# Mutating a nanobody against a YdhG-like protein

A tryptophan on a loop of the target, a YdhG-like domain-containing protein from Actinomycetes, meets all three binding loops (CDRs) of a 119-residue starting nanobody. Every structure and effect on binding described here comes from computation rather than experiment.

Target sequence: MATRIAEPGEPIIEFFADWLDGISNPTNRAIAERILAWVHEEFPDLGYRFAWKQPMFTHHGTFIIGFSPATNHISFAPERAGIVKWEPQLKQRGLSYGKMMVRLPWDQPIPFDLLRDVIAFNIDDKRDVTSFWRK

Starting nanobody: QVQLVESGGGLVQAGGSLRLSCAASGITDGIFFMGWYRQAPGKERELVAGILIIFDITYYADSVKGRFTISRDNAKNTVYLQMNSLKPEDTAVYYCAAREDPEDDGRYWGQGTQVTVSS

Here is the predicted structure of the unmutated complex.
């Protein structure tokens, strides 16, 4: 599966249209669309790409955050370091998470305050990273 | 560097089952994907099943959905491919792959294991 990288100025919802269409529940699709739009509005300097069938946001070519839908939740992936950094808050909020991702139930409010903190931390923490992943 | 060691291939009759294993060793903390590709004679290598580790989710080619199951042993850096209801069209060399960079297809490859399904 080849990576697709958005051109500057490419509308984010059009770029991810096929991915959004793959979310069969229309309420969940609208939530996913809102998340993508929100990230782009709050962090307009992030690039975005479609890799391995998932949306990924980058800063100067390095991975910042990615999203993956499932039947009952949408996951975000902030790299292992992001999970480690935010684990106390993930526990306090009662969120389900694994080693590499956090699960956000479709039927609960999306914690945009947490997402903002996660993304802002990764942008700053990875400011000197030149590879796609943290070392 | 990452080293991949495959096992479990062989000859099986149609309708039968096989279980493939792939153990990863070396420096593995940058791997975001592990999976199985296959290559039949005269065909290009194709993705069969994979685990996208950054999301802990699985992918399957349409031709194997419902018949094949990929799983991962987190403690041992090992992925498994359970192949059920095998068909002659599944005959191929199966390769384990691991990736560190989404820009590259299959940065690390195993040696391949032959799966032959007889009618």
């Amino acid at each position: 599966m080849a990576t697709r990288i958005a051109e500057p100025g490419e509308p984010i919802i059009e770029f991810f249209a096929d991915w959004l269409d793959g979310i069969s529940n229309p309420t969940n699709r609208a939530i996913a669309e809102r998340i993508l739009a929100w990230v782009h509005e709050e962090f307009p300097d992030l690039g975005y790409r479609f890799a391995w069938k998932q949306p990924m946001f980058t800063h100067h070519g390095t991975f910042i955050i990615g999203f993956s839908p499932a039947t009952n939740h949408i996951s975000f992936a902030p790299e292992r370091a992001g999970i480690v950094k935010w684990e106390p808050q993930l526990k306090q909020r009662g969120l389900s998470y694994g080693k590499m991702m956090v699960r956000l139930p479709w039927d609960q409010p999306i914690p945009f305050d947490l997402l903002r903190d996660v993304i802002a931390f990764n942008i700053d923490d990875k400011r000197d990273v030149t590879s796609f992943w943290r070392k | 560097q990452v080293q991949l060691v495959e096992s479990g291939g062989g000859l099986v009759q149609a309708g039968g089952s096989l279980r493939l294993s792939c153990a990863a060793s070396g420096i593995t903390d940058g791997i975001f994907f592990m999976g199985w590709y296959r290559q039949a004679p005269g065909k290009e290598r194709e993705l069969v099943a994979g685990i996208l580790i950054i999301f802990d989710i699985t992918y399957y080619a349409d031709s194997v959905k419902g018949r094949f199951t990929i799983s991962r042993d987190n403690a041992k850096n090992t992925v498994y491919l359970q192949m059920n209801s095998l068909k002659p069209e599944d005959t191929a060399v199966y390769y384990c792959a691991a990736r560190e960079d989404p820009e590259d297809d299959g940065r690390y490859w195993g040696q391949g294991t032959q799966v032959t399904v007889s009618s």

Numbering runs sequentially along each chain, without an antibody scheme. The tryptophan is target W52, approached by binder F32 and F33 in CDR1, L52 and Y59 in CDR2, and R99 in CDR3. Each step mutates the running best, initially this starting design.

## Step 1: F55Y

After F55Y, the predicted affinity for the target is lower. Binder F55, in CDR2, rests against target strand residues Q54, G66, F67, S68, S75, F76 and A77. With tyrosine, the binder cannot be placed reliably. The added hydroxyl may lack room or a hydrogen-bond partner in this patch. F55 stays.

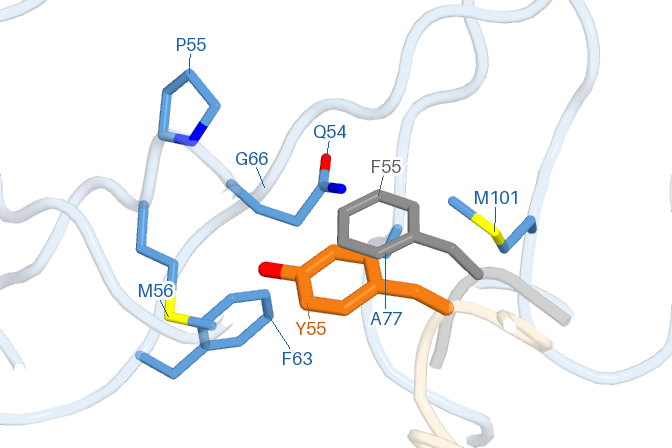
F55Y is shown with the old side chain in gray, the new in orange, and target residues including Q54, G66 and A77 in blue. Throughout, dashed lines are the polar contacts of just the one model drawn; the text counts only contacts that most of the models share.

## Step 2: R99I

The R99I variant's modelled grip on the target is about as tight as before. Isoleucine lies against target W52 as arginine does, and binder D101 picks up a contact with target F132. The positive charge seems dispensable here, but the mutation brings no clear gain and is not kept.

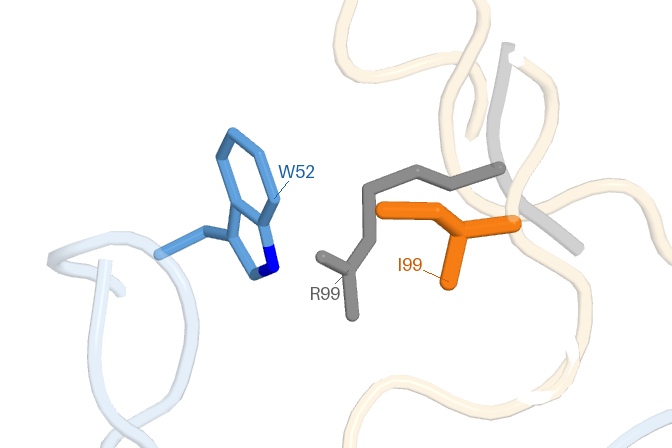
R99I is shown beside target W52.

## Step 3: G30R and F32L

The G30R/F32L variant is set against the running best, and its predicted binding is found to be far superior. In CDR1, binder G30 grazes target W133, whereas R30 grazes K135. L32 keeps the phenylalanine's contacts with target W52 and W133 and adds M100. Binder F33 and framework L47 now reach target M1, while binder I54 trades target F63 for W52.

The smaller leucine may let the hydrophobic surfaces settle together, although neither mutation is tested alone. Both are carried forward.

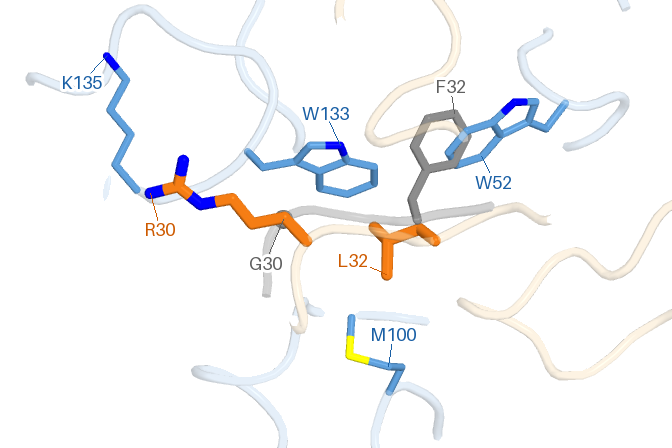
G30R and F32L are shown with target W52, M100, W133 and K135.

## Step 4: F33A

In this binder, F33A greatly reduces predicted binding. The F33 ring touches target M1 and W52, while alanine only just reaches W52. Binder L47, Y59 and P102 also lose their respective contacts with target M1, K53 and A51. The ring probably supports the fit of its neighbours as well as filling space, and it is retained.

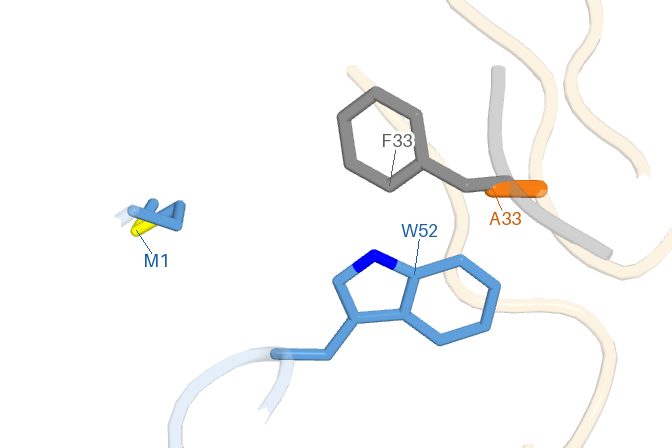
F33A is shown with target M1 and W52.

## Step 5: Y59W and P102N

Introducing Y59W and P102N into the binder sharply decreases its computed affinity. Binder Y59 contacts target M1 and K53 and hydrogen-bonds to Q54 and the W52 backbone. Binder P102, in CDR3, sits against target A51, W52 and F132.

The variant has no dependable bound model. Tryptophan adds bulk and removes the hydroxyl, while asparagine replaces a rigid nonpolar ring with a polar amide. Either could be responsible, and both are dropped.

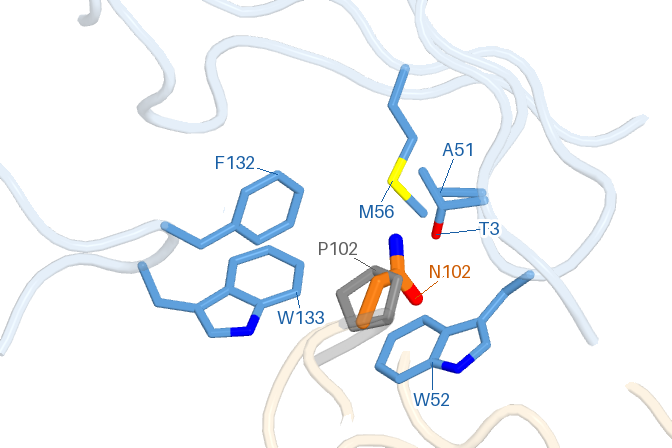
P102N is overlaid on the earlier design's pose, near target A51, W52, F132 and W133.

## Step 6: D29Q and I54E

With D29Q and I54E, the binder's predicted affinity falls steeply. Binder D29, in CDR1, has no consistent target contact at this point, whereas I54, in CDR2, nestles among target W52, A77, M100 and W133. The variant's placement is uncertain. Burying a carboxylate among nonpolar groups is the likelier cause, though the pairing prevents a firm assignment. Neither mutation is kept.

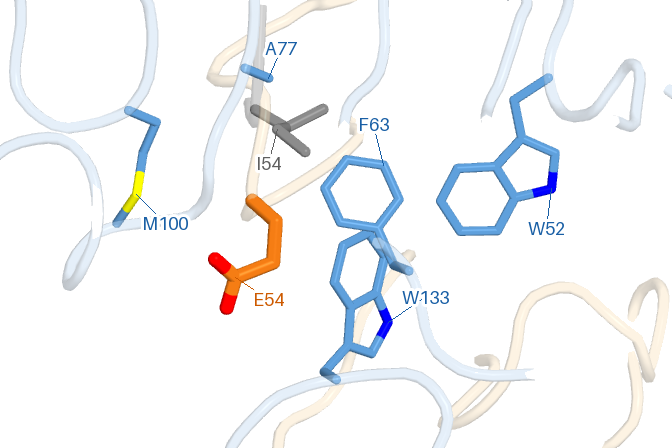
I54E is shown among target W52, F63, A77, M100 and W133.

## Step 7: I53L

After I53L, the computed affinity for the target is about the same. Neither side chain at this CDR2 position engages the target consistently, which may explain the tolerance. Neighbouring binder I54 loses its contact with target W52 at no evident cost. The running best is unchanged.

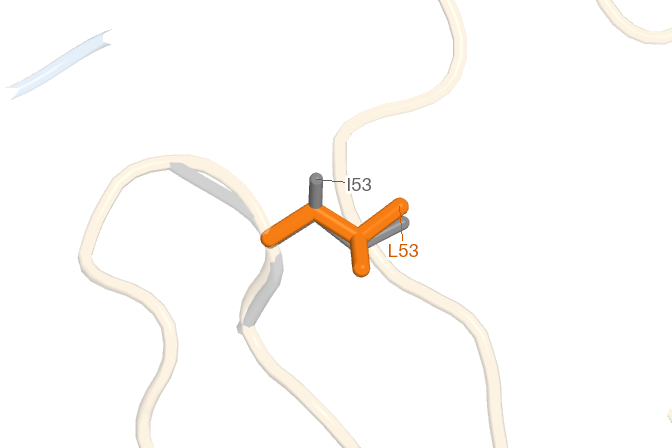
I53L is shown with no target residue near enough to draw.

## Step 8: L52F

The L52F variant's predicted grip on the target is looser than before. Binder L52 leans on target W52, and phenylalanine keeps that contact while reaching target M1. Binder F55 gains target M56, but binder F33 loses M1. The larger ring may compete with F33 for space, so new contacts need not mean a better fit. Leucine stays.

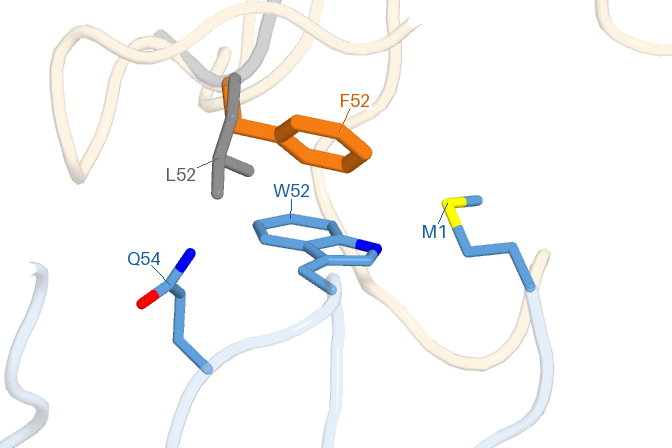
Binder L52F is shown with target M1, W52 and Q54.

## Step 9: Y59H

Set against the running best, the Y59H variant shows inferior predicted binding. Histidine preserves the contacts with target M1 and K53 and the hydrogen bond to the W52 backbone, but the bond to Q54 disappears. The shorter side chain probably cannot reach both partners as tyrosine does. Y59 is retained.

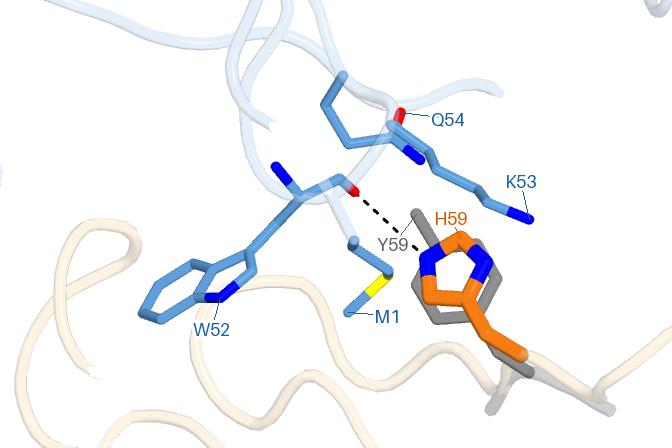
Y59H is shown with target M1, W52, K53 and Q54.

## Step 10: E103D

In this binder, E103D boosts predicted binding. Binder E103, in CDR3, lies against target T3, hydrogen-bonds to it and forms a salt bridge with target R49. Aspartate, one methylene shorter, keeps only the T3 hydrogen bond, and binder L32 loses target M100. These losses do not explain the improvement. E103D joins G30R and F32L in the running best.

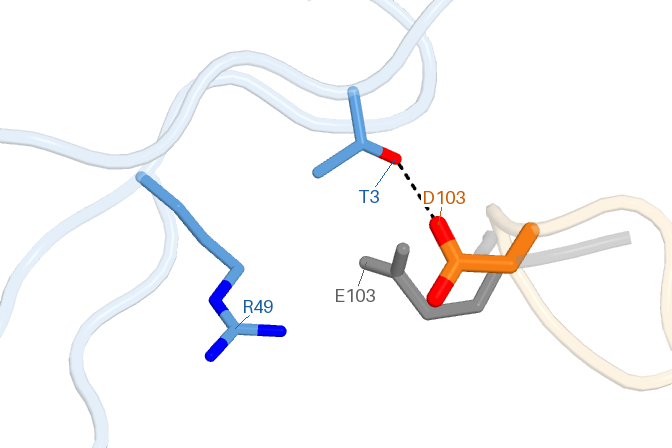
E103D is shown with target T3 and R49.

## Step 11: D29G and D103M

Introducing D29G and D103M greatly decreases the binder's expected affinity. In the running best, binder D29 now forms a salt bridge with target K99, and D103 hydrogen-bonds to target T3. Glycine cannot make the first interaction, and methionine is poorly suited to the second. No reliable pose emerges, and the two effects cannot be separated. Both aspartates stay.

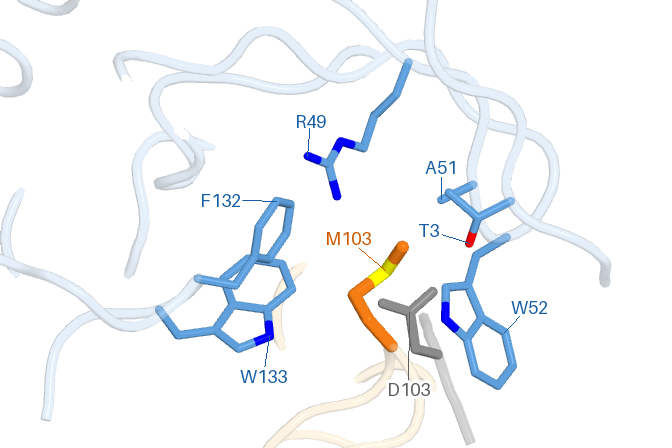
D103M is shown with target residues including T3, R49 and F132.

## Step 12: F33E

With F33E, the modelled affinity falls a long way. Glutamate gives up the ring's contact with target M1 and only brushes W52. As in step 4, binder L47, Y59 and P102 lose target M1, K53 and A51, respectively. The resemblance to alanine suggests that losing the ring is the main problem, whatever the charge adds. The mutation is dropped.

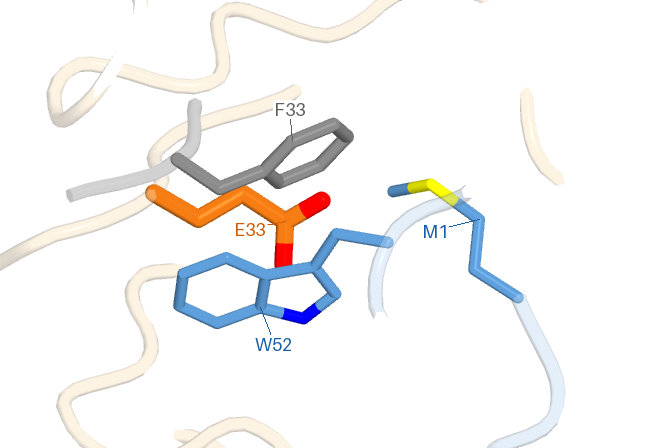
F33E is shown with target M1 and W52.

## Step 13: F33A

After F33A, now in a binder carrying D103, the predicted affinity is lower. Alanine loses target M1, and the contacts of binder L47 with M1 and binder Y59 with target K53 also go. This time alanine still rests on target W52, and binder P102 does not lose target A51, which may be why the penalty is milder than in step 4. F33 stays.

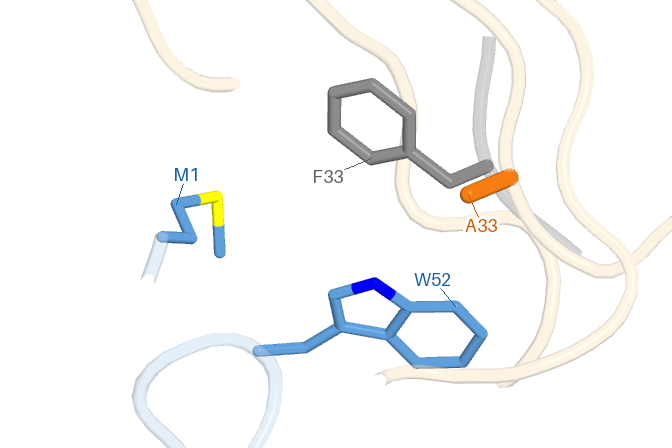
F33A is shown beside target M1 and W52.

## Step 14: E100G

The E100G variant's computed grip is not appreciably tighter or looser than before. This CDR3 position hydrogen-bonds to target W133 through its backbone, which glycine also does, so the side chain appears to matter little. Binder D103 gains packing against target T3, while binder I54 and R99 lose target W52. The running best keeps E100.

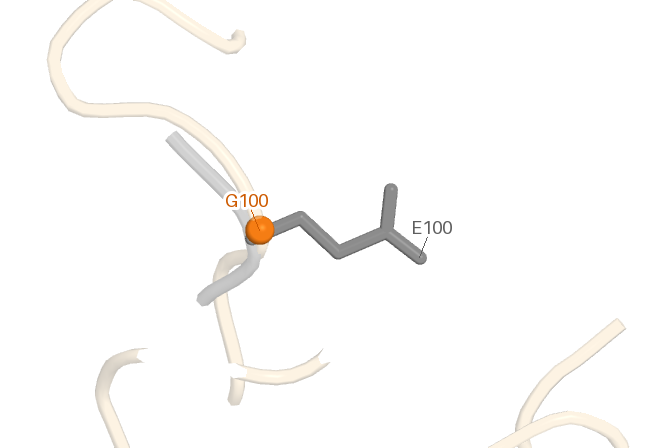
E100G is shown without target residues, as none is close enough to draw.

## Step 15: R99I

The R99I variant is set against the running best, and its predicted binding is found to be superior. Arginine rests on target W52, whereas isoleucine hardly touches it, and binder I54 also loses W52. However, binder Y59 recovers its hydrogen bonds to target Q54 and the W52 backbone, seen earlier but missing from the running best in this comparison.

The benefit may therefore be indirect. Since the same mutation is neutral in step 2, it seems to depend on the mutations accepted in between. R99I is kept.

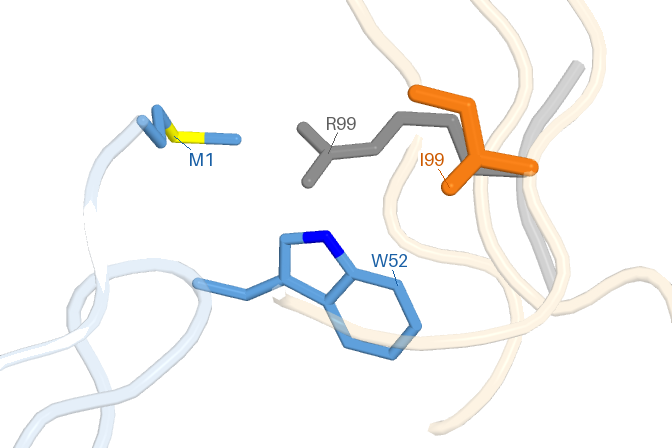
R99I is shown with target M1 and W52.

## The resulting design

The overall best carries G30R, F32L, R99I and E103D. Its interface is modelled with confidence, and its predicted binding is far better than that of the starting nanobody.

Final sequence: QVQLVESGGGLVQAGGSLRLSCAASGITDRILFMGWYRQAPGKERELVAGILIIFDITYYADSVKGRFTISRDNAKNTVYLQMNSLKPEDTAVYYCAAIEDPDDDGRYWGQGTQVTVSS

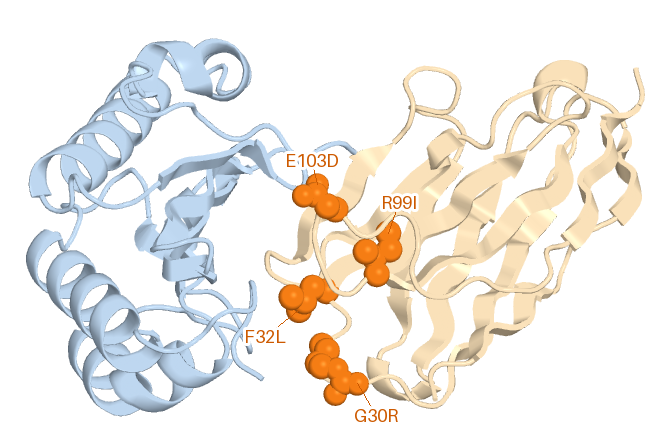
The whole final complex is shown with the target in pale blue, the binder in pale orange and the mutated side chains as orange spheres.

## What this target wants from a binder

The predictions favor a closely fitted hydrophobic surface around target W52, M1, M100 and W133. On the binder, that means phenylalanine at 33, leucine at 52 and probably a nonpolar residue at 54. Leucine at 32 is favored together with arginine at 30, and isoleucine at 99 helps only in the later background. Against the target's strands, position 55 prefers phenylalanine to tyrosine.

Among polar contacts, the predictions favor tyrosine at binder position 59, reaching target Q54 and the W52 backbone, and aspartate at 103, bonding to target T3. Binder D29 and P102 are sensible to preserve, though they are changed only in paired mutations. Positions 53 and 100 tolerate the substitutions tried.

The changes to avoid, according to these models, are removing the ring at 33, enlarging 52 or 55, shortening 59 and, less certainly, placing a charge at 54.